Side-chain changes in a nanobody modelled against CutA

The surface that this nanobody covers on CutA, a divalent-cation tolerance protein from a Saprospiraceae bacterium, spans two helical stretches, the neighbouring loops and part of a β-sheet. It mixes exposed aromatic rings with charged and polar groups. All structures and binding effects described here come from computation, and none is measured.

Target sequence: MIESRKILILYCPVPDEEIALQLGSKLVHLRLAACTQYWPVTSQFFWEGQAQKEGEYILWVKTFVELGMRAQNFLTENHPYRTACILTLHASVNEAYYSWMKTELGE

Starting nanobody sequence: QVQLQESGGGLVQPGGSLRLSCAASGSLSEYYQLGWYRQPPGKQREWVATILHGDLTFYADSVKGRFAISRDNAKNTVYLQMNDLKPEDTAVYYCNALEQPIRSWGQGTQVTVSS

Here is the predicted structure of the unmutated complex.
């Protein structure tokens, strides 16, 4: 059932590849995420009244709802931004991937 | 924007040690990410070490176990302790601070490891 295969995704911009790699690796080794992925992005925003265009990375965290608060707290406590963004997205995955995640995280 | 100035570089023999310092013009407690990078001769700048606000530290594989990053917020200074230095550690070393969204870089200090 699609609804019974629910997972949580954290979408978290970080300033560079090294941070995405290191925080993502920590989440996996702490068993707070089954998989983390990252990719480069360009962000556009205003900061102190001036338009900015900056390179960043998105850290993508696949985990379970039960682990979501712990994973979010880890990212918040270790994020290199004073004001960090951690988007929480709810998703359903295919059965084989869901079963693999349960095996790795014991959920 | 913080101004950063490195010091402590020099010529050292293989196996030796150096401690780099990076003095900041502003309070280091305002920066959630501080780090060291290096540029070896004829190569691109590469990451060396990072220290986060919560004192979590990360190191490039090539320096893990030999280098240690630290900070002293009272002195507004970031340090890189470099032990068991090797010729491949020869580079200009830069400290870096992230003031969201802008990165500040120092001017660099030369480290040369040669027999």
């Amino acid at each position: 059932m699609i609804e019974s295969r629910k997972i949580l995704i954290l979408y978290c911009p970080v300033p560079d590849e090294e941070i995405a790699l290191q925080l993502g690796s920590k989440l996996v080794h702490l068993r707070l995420a089954a998989c983390t992925q990252y990719w480069p992005v360009t962000s556009q925003f205003f900061w102190e009244g001036q338009a900015q265009k900056e390179g960043e990375y998105i850290l993508w965290v696949k985990t379970f709802v039960e682990l979501g608060m712990r994973a979010q707290n880890f990212l918040t406590e270790n994020h290199p931004y004073r004001t960090a963004c951690i988007l929480t997205l709810h998703a359903s995955v295919n059965e084989a991937y869901y079963s693999w995640m349960k095996t790795e995280l014991g959920e | 924007q913080v101004q950063l100035q490195e010091s402590g570089g020099g010529l050292v023999q293989p196996g030796g040690s150096l401690r780099l310092s990076c003095a900041a013009s502003g309070s280091l407690s305002e920066y959630y990410q501080l780090g060291w990078y290096r540029q070896p001769p004829g190569k691109q700048r590469e990451w060396v070490a990072t220290i986060l606000h919560g004192d979590l530290t990360f190191y490039a594989d090539s320096v893990k176990g030999r280098f240690a990053i630290s900070r002293d917020n009272a002195k507004n200074t970031v340090y890189l302790q470099m032990n068991d230095l090797k010729p491949e550690d020869t580079a200009v070393y830069y400290c870096n601070a992230l003031e969201q969204p802008i990165r500040s870089w120092g001017q660099g200090t030369q480290v040369t490891v040669s027999s």

Residues are numbered sequentially along each chain, without an antibody numbering scheme. In the starting model, the binder's CDR1 loop meets the target's Pro80, Tyr81 and Arg82, and its Gln33 hydrogen-bonds to target Asp16. CDR2 lies along the helical part, with Leu52 against target Asn78 and Phe58 across target Gln22, Leu23 and Lys26. CDR3 reaches the target's Phe45, Trp47 and Tyr81, while its Arg103 forms a salt bridge with target Asp16. Each step swaps binder residues in the parent, meaning the best design so far, and is judged against it.

The first step, p.Gly54Ser in CDR2, gives a much better predicted binder. Glycine makes no lasting contact, whereas the serine hydrogen-bonds to target Asn78. The binder's adjacent His53 also engages, touching Asn78 and hydrogen-bonding to the backbone of target Glu77. A small hydroxyl suits an exposed amide, and it plausibly helps settle the loop there. This design becomes the parent.

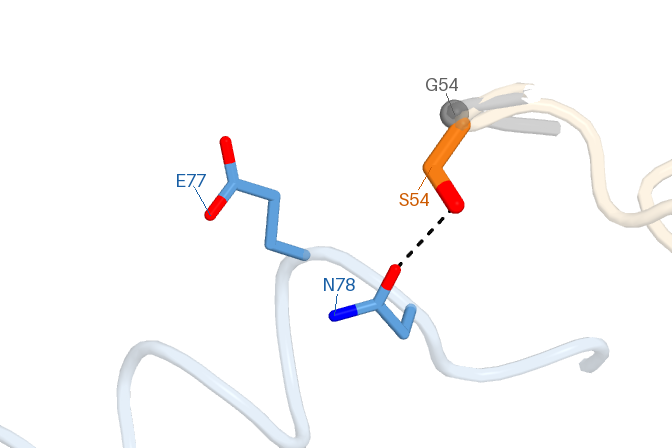
The p.Gly54Ser swap beside target Glu77 and Asn78, with the old side chain gray, the new one orange and target residues blue, as in all close-ups. Each close-up shows one of several predicted models, with close polar atoms joined by dashes; a bond that most other predictions lack is treated as absent in the text.

Combining p.Tyr59Asp in CDR2 with p.Pro101Phe in CDR3 leaves predicted binding essentially unchanged. Position 59 only grazes target Gln22 with either residue. Phe101 keeps the proline's contacts with target Phe45 and Trp47 and exchanges Gln52 for Glu54 and Tyr81. Meanwhile, binder His53 loses its contacts and binder Leu56 leaves target Lys26. Gains and losses may cancel, and the parent stays.

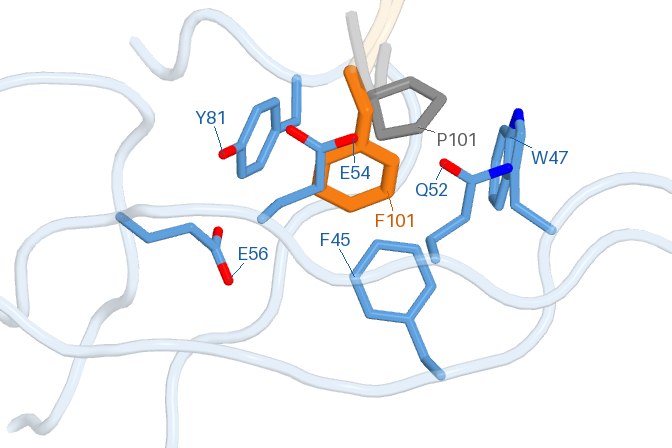
The p.Pro101Phe swap with target Phe45, Trp47, Gln52, Glu54 and Tyr81.

With p.Tyr32Lys in CDR1 and p.Pro101Leu in CDR3, the nanobody is predicted to bind far more weakly. In the parent, Tyr32 rests against target Pro80, Tyr81 and Arg82, and Pro101 against target Phe45, Trp47 and Gln52. The variant cannot be placed reliably on the target, so its contacts are unknown. Both swaps replace a ring with a flexible chain, but this step cannot apportion the loss, and neither is kept.

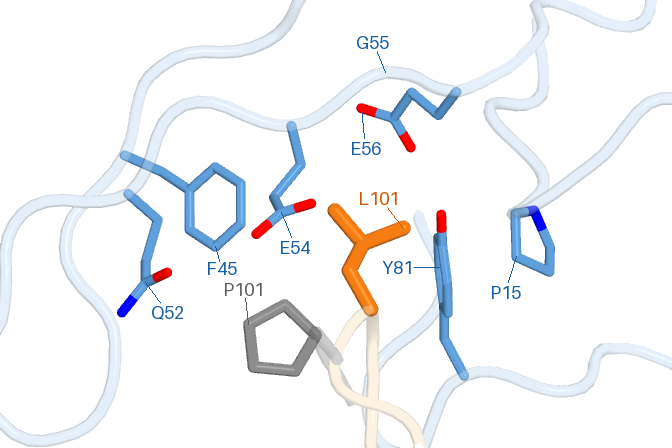
The p.Pro101Leu swap with target Phe45, Gln52, Glu54 and Tyr81.

The pair p.Glu30Arg in CDR1 and p.Glu99Asp in CDR3 is expected to help. Asp99 forms a salt bridge with target Arg82, where Glu99 has no persistent contact. Position 30 retains its backbone hydrogen bond to Arg82, although the arginine brings a positive charge close to another. The salt bridge is the more obvious chemical gain, but the swaps arrive together and neither can be credited from this comparison. Both enter the parent.

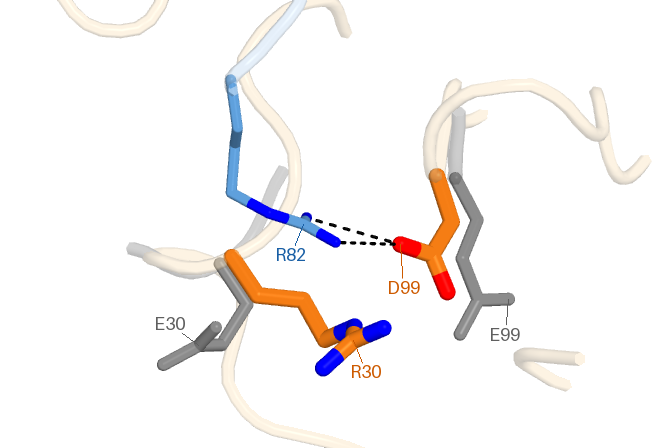
The p.Glu30Arg and p.Glu99Asp swaps around target Arg82.

Next, p.Tyr59Phe makes no appreciable difference to predicted binding. Removing the hydroxyl ends a marginal contact with target Gln22, which suggests that this CDR2 position contributes little. The parent keeps its tyrosine.

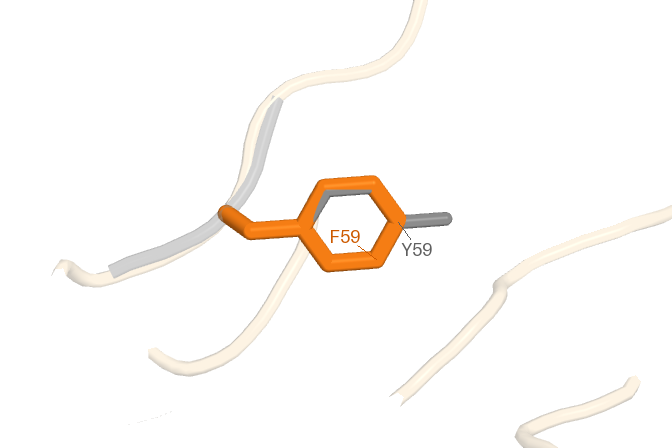
The p.Tyr59Phe swap, with no target residue close enough to be drawn.

In CDR3, p.Gln100Met produces a much poorer predicted binder. The glutamine lies against target Trp47, Tyr81 and Thr83 and hydrogen-bonds to the backbone of Arg82 and Thr83. Methionine keeps a hydrogen bond from its own backbone to target Trp47 and touches Phe45 and Tyr81, while binder Pro101 gains target Glu54. Its thioether cannot reproduce the amide's bonds, however, and the flexible chain apparently offers too little in exchange. The swap is dropped.

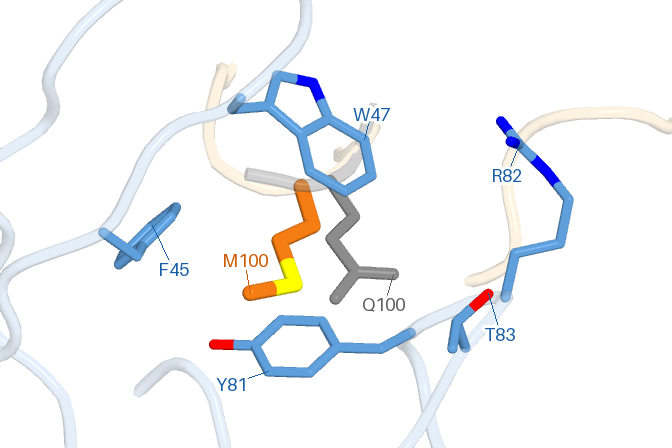
The p.Gln100Met swap with target Phe45, Trp47, Tyr81, Arg82 and Thr83.

The CDR2 swap p.His53Leu is expected to hurt severely. Histidine hydrogen-bonds to the backbone of target Glu77 and touches Asn78, whereas leucine has no polar group and finds no stable contact. CDR3 suffers too: Leu98 leaves target Pro80, and Gln100 loses its packing with target Trp47 and its bond to Arg82. His53 may therefore help position the whole nanobody, and it is retained.

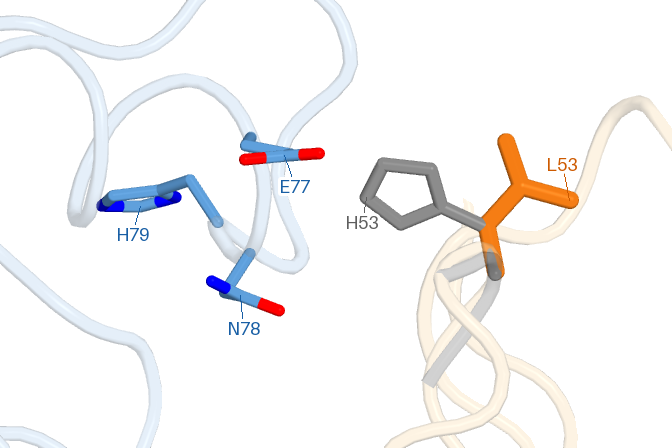
The p.His53Leu swap beside target Glu77, Asn78 and His79.

With p.Gln100Phe, the design is predicted to bind more tightly. The glutamine's hydrogen bonds disappear, and the ring instead sits against target Phe45, Glu54, Glu56 and Tyr81. Binder Ser54 adds packing with target Asn78 and Pro101 with target Glu54, while Arg30 loses its backbone bond to target Arg82 and Leu98 its contact with target Pro80. Since methionine fares badly here, hydrophobicity alone seems insufficient. A broad, rigid ring among the target's aromatics probably repays the lost bonds as a flexible chain cannot. Phe100 is carried forward.

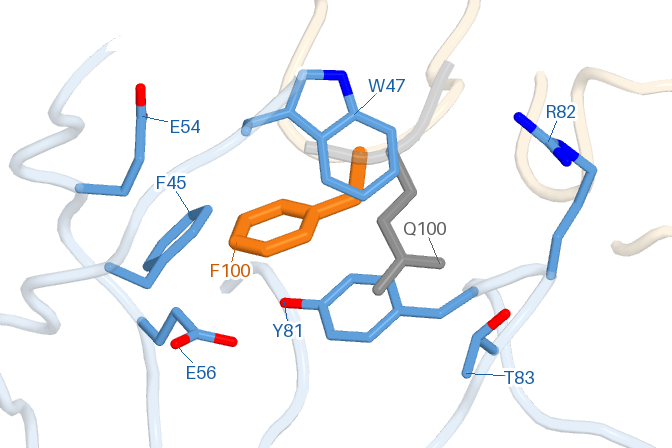
The p.Gln100Phe swap with target Phe45, Trp47, Glu54, Glu56 and Tyr81.

Enlarging two side chains, through p.Tyr32Trp and p.Leu98Phe, yields a far poorer predicted binder. Position 32 still meets target Pro80, Tyr81 and Arg82, position 98 still meets target Pro15 and Tyr81, and binder Arg30 even regains its backbone bond to Arg82. These contacts do not explain the loss. Crowding around Tyr81 is possible, but neither swap is isolated, and both are set aside.

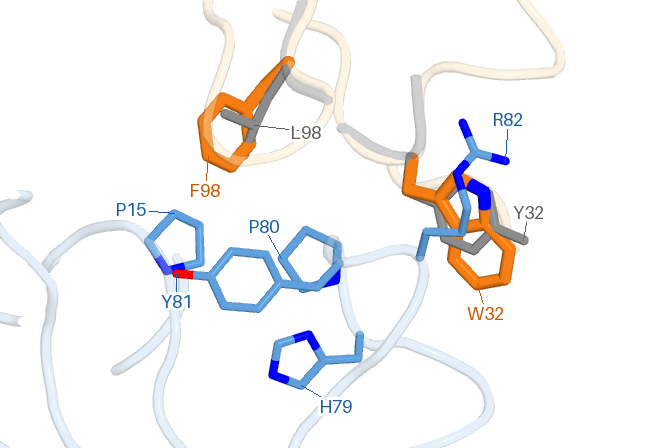
The p.Tyr32Trp and p.Leu98Phe swaps with target Pro15, Pro80, Tyr81 and Arg82.

The swap p.Asp99Glu, which restores the starting residue, is expected to hurt. Both acids form a salt bridge with target Arg82 in this setting, so the contacts alone do not separate them. The shorter aspartate may hold the charge in place with less loss of freedom. The result supports a contribution from Asp99 in the earlier paired step, and it remains in the parent.

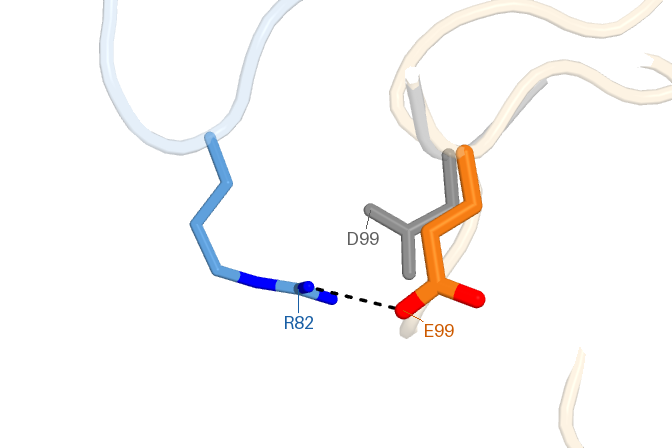
The p.Asp99Glu swap beside target Arg82.

Together, p.Phe100Gln and p.Pro101Leu give a nanobody predicted to bind much more weakly. Gln100 turns to target Trp47, Tyr81 and the backbone of Thr83. Leu101 gives up Trp47 and takes over the phenylalanine's partners, target Phe45, Glu54, Glu56 and Tyr81. Binder Asp99 and Ile102 now touch target Trp47, Ile102 also reaches target Gln52, and Phe58 loses target Leu23. CDR3 appears to rearrange, and covering the same patch with leucine does not rescue the pair, which is discarded.

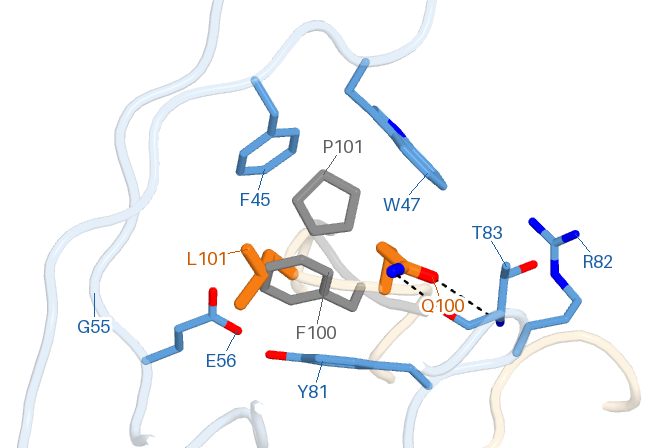
The p.Phe100Gln and p.Pro101Leu swaps with target Phe45, Trp47, Glu56, Tyr81 and Thr83.

On its own, p.Tyr32Lys makes a poorer predicted binder. Lysine still touches target Pro80 and Tyr81 and adds a hydrogen bond to the Tyr81 backbone, but it loses Arg82. Binder Ser54 and Leu98 also lose packing with target Asn78 and Tyr81, respectively. A slender, positive chain seems an inadequate substitute for a ring beside an arginine, so Tyr32 stays.

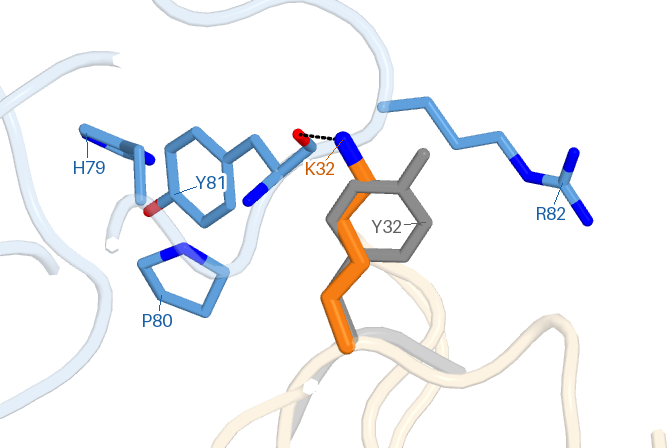
The p.Tyr32Lys swap with target Pro80, Tyr81 and Arg82.

Predicted binding holds level with p.Tyr32Phe. Phenylalanine preserves the contacts with target Pro80, Tyr81 and Arg82, implying that the ring does the work and the hydroxyl is dispensable. With nothing gained, the parent is unchanged.

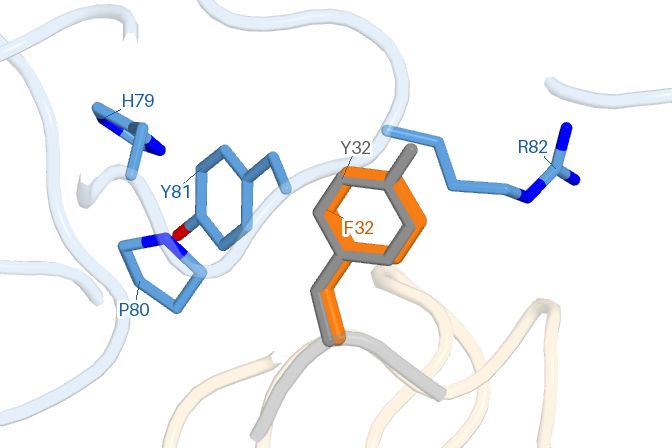
The p.Tyr32Phe swap with target Pro80, Tyr81 and Arg82.

The swap p.Tyr59Ile is expected neither to help nor to hurt. The faint contact with target Gln22 disappears and nothing replaces it. Tolerance of both phenylalanine and isoleucine is consistent with a position at the fringe of the interface. The swap is not adopted.

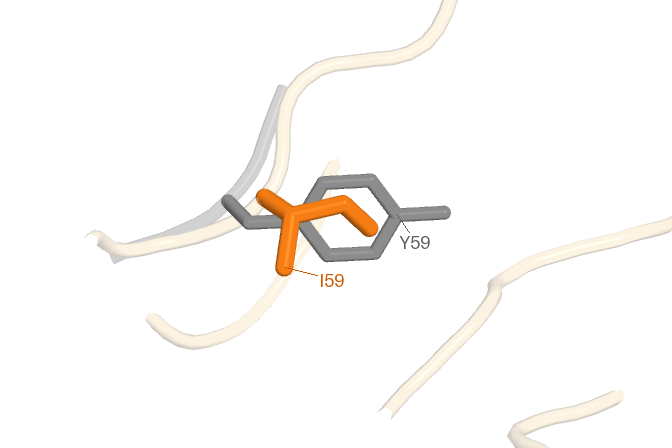
The p.Tyr59Ile swap, with no target residue near enough to appear.

A much poorer predicted binder results from p.Arg30Gln in CDR1 with p.Leu56Asn in CDR2. Gln30 removes the like-charge pairing and only brushes target Arg82, while Asn56 replaces the leucine's packing against target Asn78 with a hydrogen bond. Both changes look reasonable locally, yet binder Ser54 loses its packing with Asn78 and Phe58 leaves target Ile19. Looser CDR2 packing could be responsible, though the swaps are not separated. The parent stands.

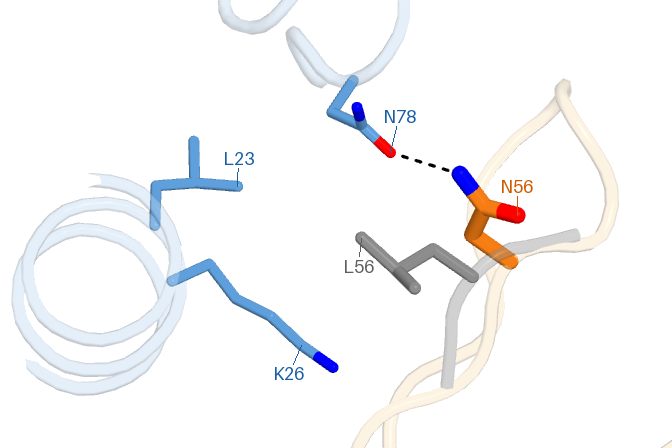
The p.Leu56Asn swap with target Leu23, Lys26 and Asn78.

The CDR2 isomer swap p.Leu52Ile is predicted to weaken binding. Either residue touches target Asn78, but with isoleucine, binder Phe58 loses target Leu23 and the framework's Tyr37 gains a hydrogen bond to target Glu18. Branching closer to the backbone may shift the nanobody along the helix, and Leu52 is kept.

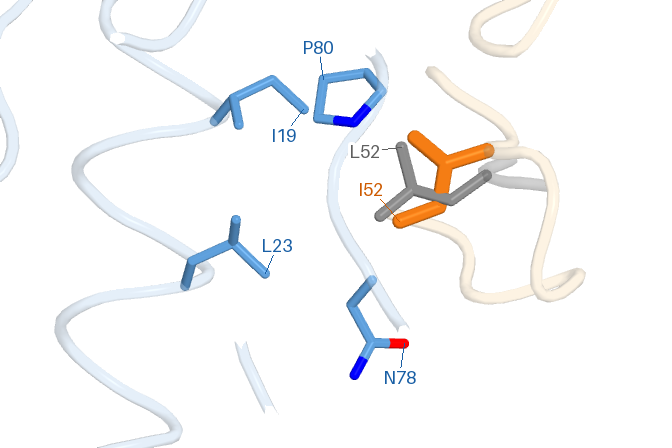
The p.Leu52Ile swap with target Ile19, Leu23, Asn78 and Pro80.

At the same position, p.Leu52His is expected to hurt greatly. The leucine's contact with target Asn78 has no counterpart to examine, because the model finds no dependable binding arrangement. Taken with the isoleucine result, this suggests a site sensitive to shape, and perhaps to polarity. The swap is rejected.

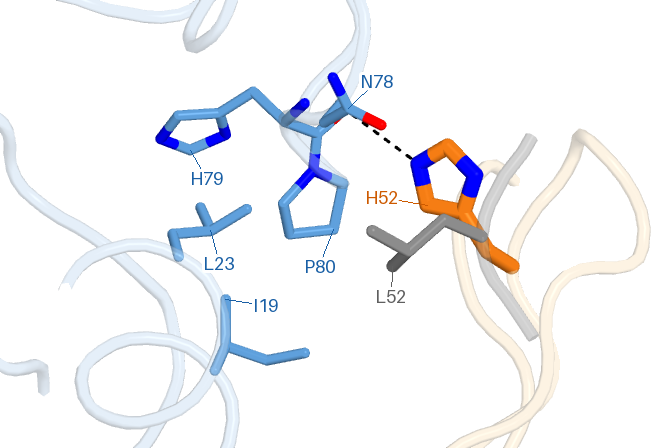
The p.Leu52His swap with target Ile19, Leu23, Asn78 and Pro80.

The CDR3 combination of p.Phe100Leu and p.Pro101Gly is predicted to bind far more weakly. Leu100 meets only target Trp47, abandoning Phe45, Glu54, Glu56 and Tyr81. Gly101 loses the proline's hold on target Phe45 and Trp47 and merely skims Glu54 and Tyr81. Binder Arg30 recovers its backbone bond to target Arg82, but Phe58 loses target Leu23. Reduced packing and a more mobile loop may both contribute, and neither swap is taken up.

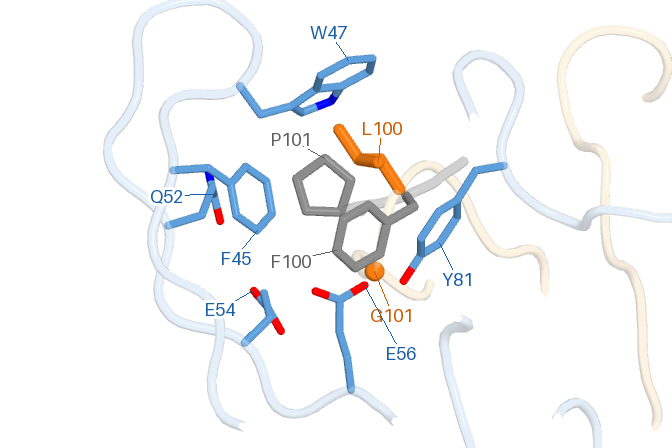
The p.Phe100Leu and p.Pro101Gly swaps with target Phe45, Trp47, Glu54, Glu56 and Tyr81.

With p.Tyr32Asn, the nanobody is a much poorer predicted binder. Asparagine touches target Pro80 and hydrogen-bonds to the Tyr81 backbone, but no longer lies against Tyr81 or Arg82. As with lysine, binder Ser54 and Leu98 lose packing with target Asn78 and Tyr81. The shorter side chain covers still less of the loop, which may explain the larger loss. The parent retains Tyr32.

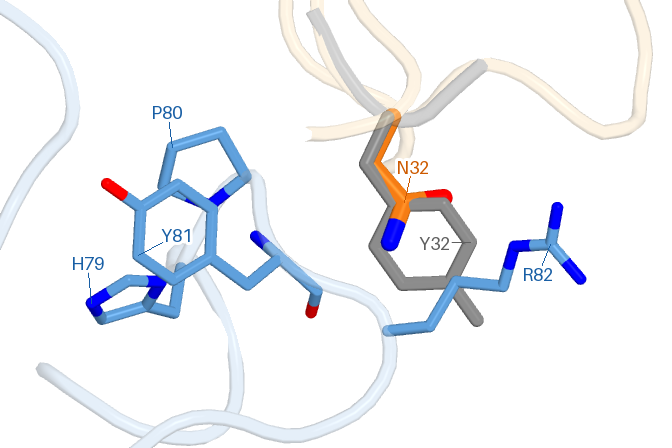
The p.Tyr32Asn swap with target Pro80, Tyr81 and Arg82.

The best design overall is the one reached with p.Gln100Phe, which also carries p.Gly54Ser, p.Glu30Arg and p.Glu99Asp. It is a far better predicted binder than the starting nanobody, and its interface is modelled with confidence.

Final nanobody sequence: QVQLQESGGGLVQPGGSLRLSCAASGSLSRYYQLGWYRQPPGKQREWVATILHSDLTFYADSVKGRFAISRDNAKNTVYLQMNDLKPEDTAVYYCNALDFPIRSWGQGTQVTVSS

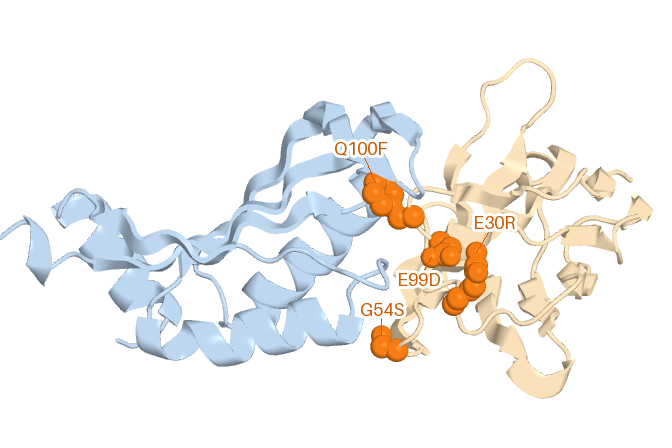
The whole final complex, with the target pale blue, the binder pale orange and side chains that differ from the start as orange spheres.

Against this surface, the predictions favor phenylalanine at binder position 100, facing target Phe45 and Tyr81, and a short acid at 99 to pair with target Arg82. Position 32 calls for a six-membered aromatic ring, tyrosine or phenylalanine, across target Pro80 to Arg82. Around target Asn78, they favor a small hydroxyl at 54, leucine at 52 and histidine over leucine at 53, although His53 has no steady contact in the final model. Binder Gln33 and Arg103 at target Asp16, and Phe58 on the helix, persist but are untested. Arg30, Leu56, Leu98 and Pro101 are changed only in pairs, so their individual needs remain uncertain, while position 59 appears permissive. The predictions discourage lysine or asparagine at 32, isoleucine or histidine at 52, methionine at 100, and enlarging 32 and 98 together. At this site, a new hydrogen bond is not expected to pay for itself when it displaces well-fitted packing.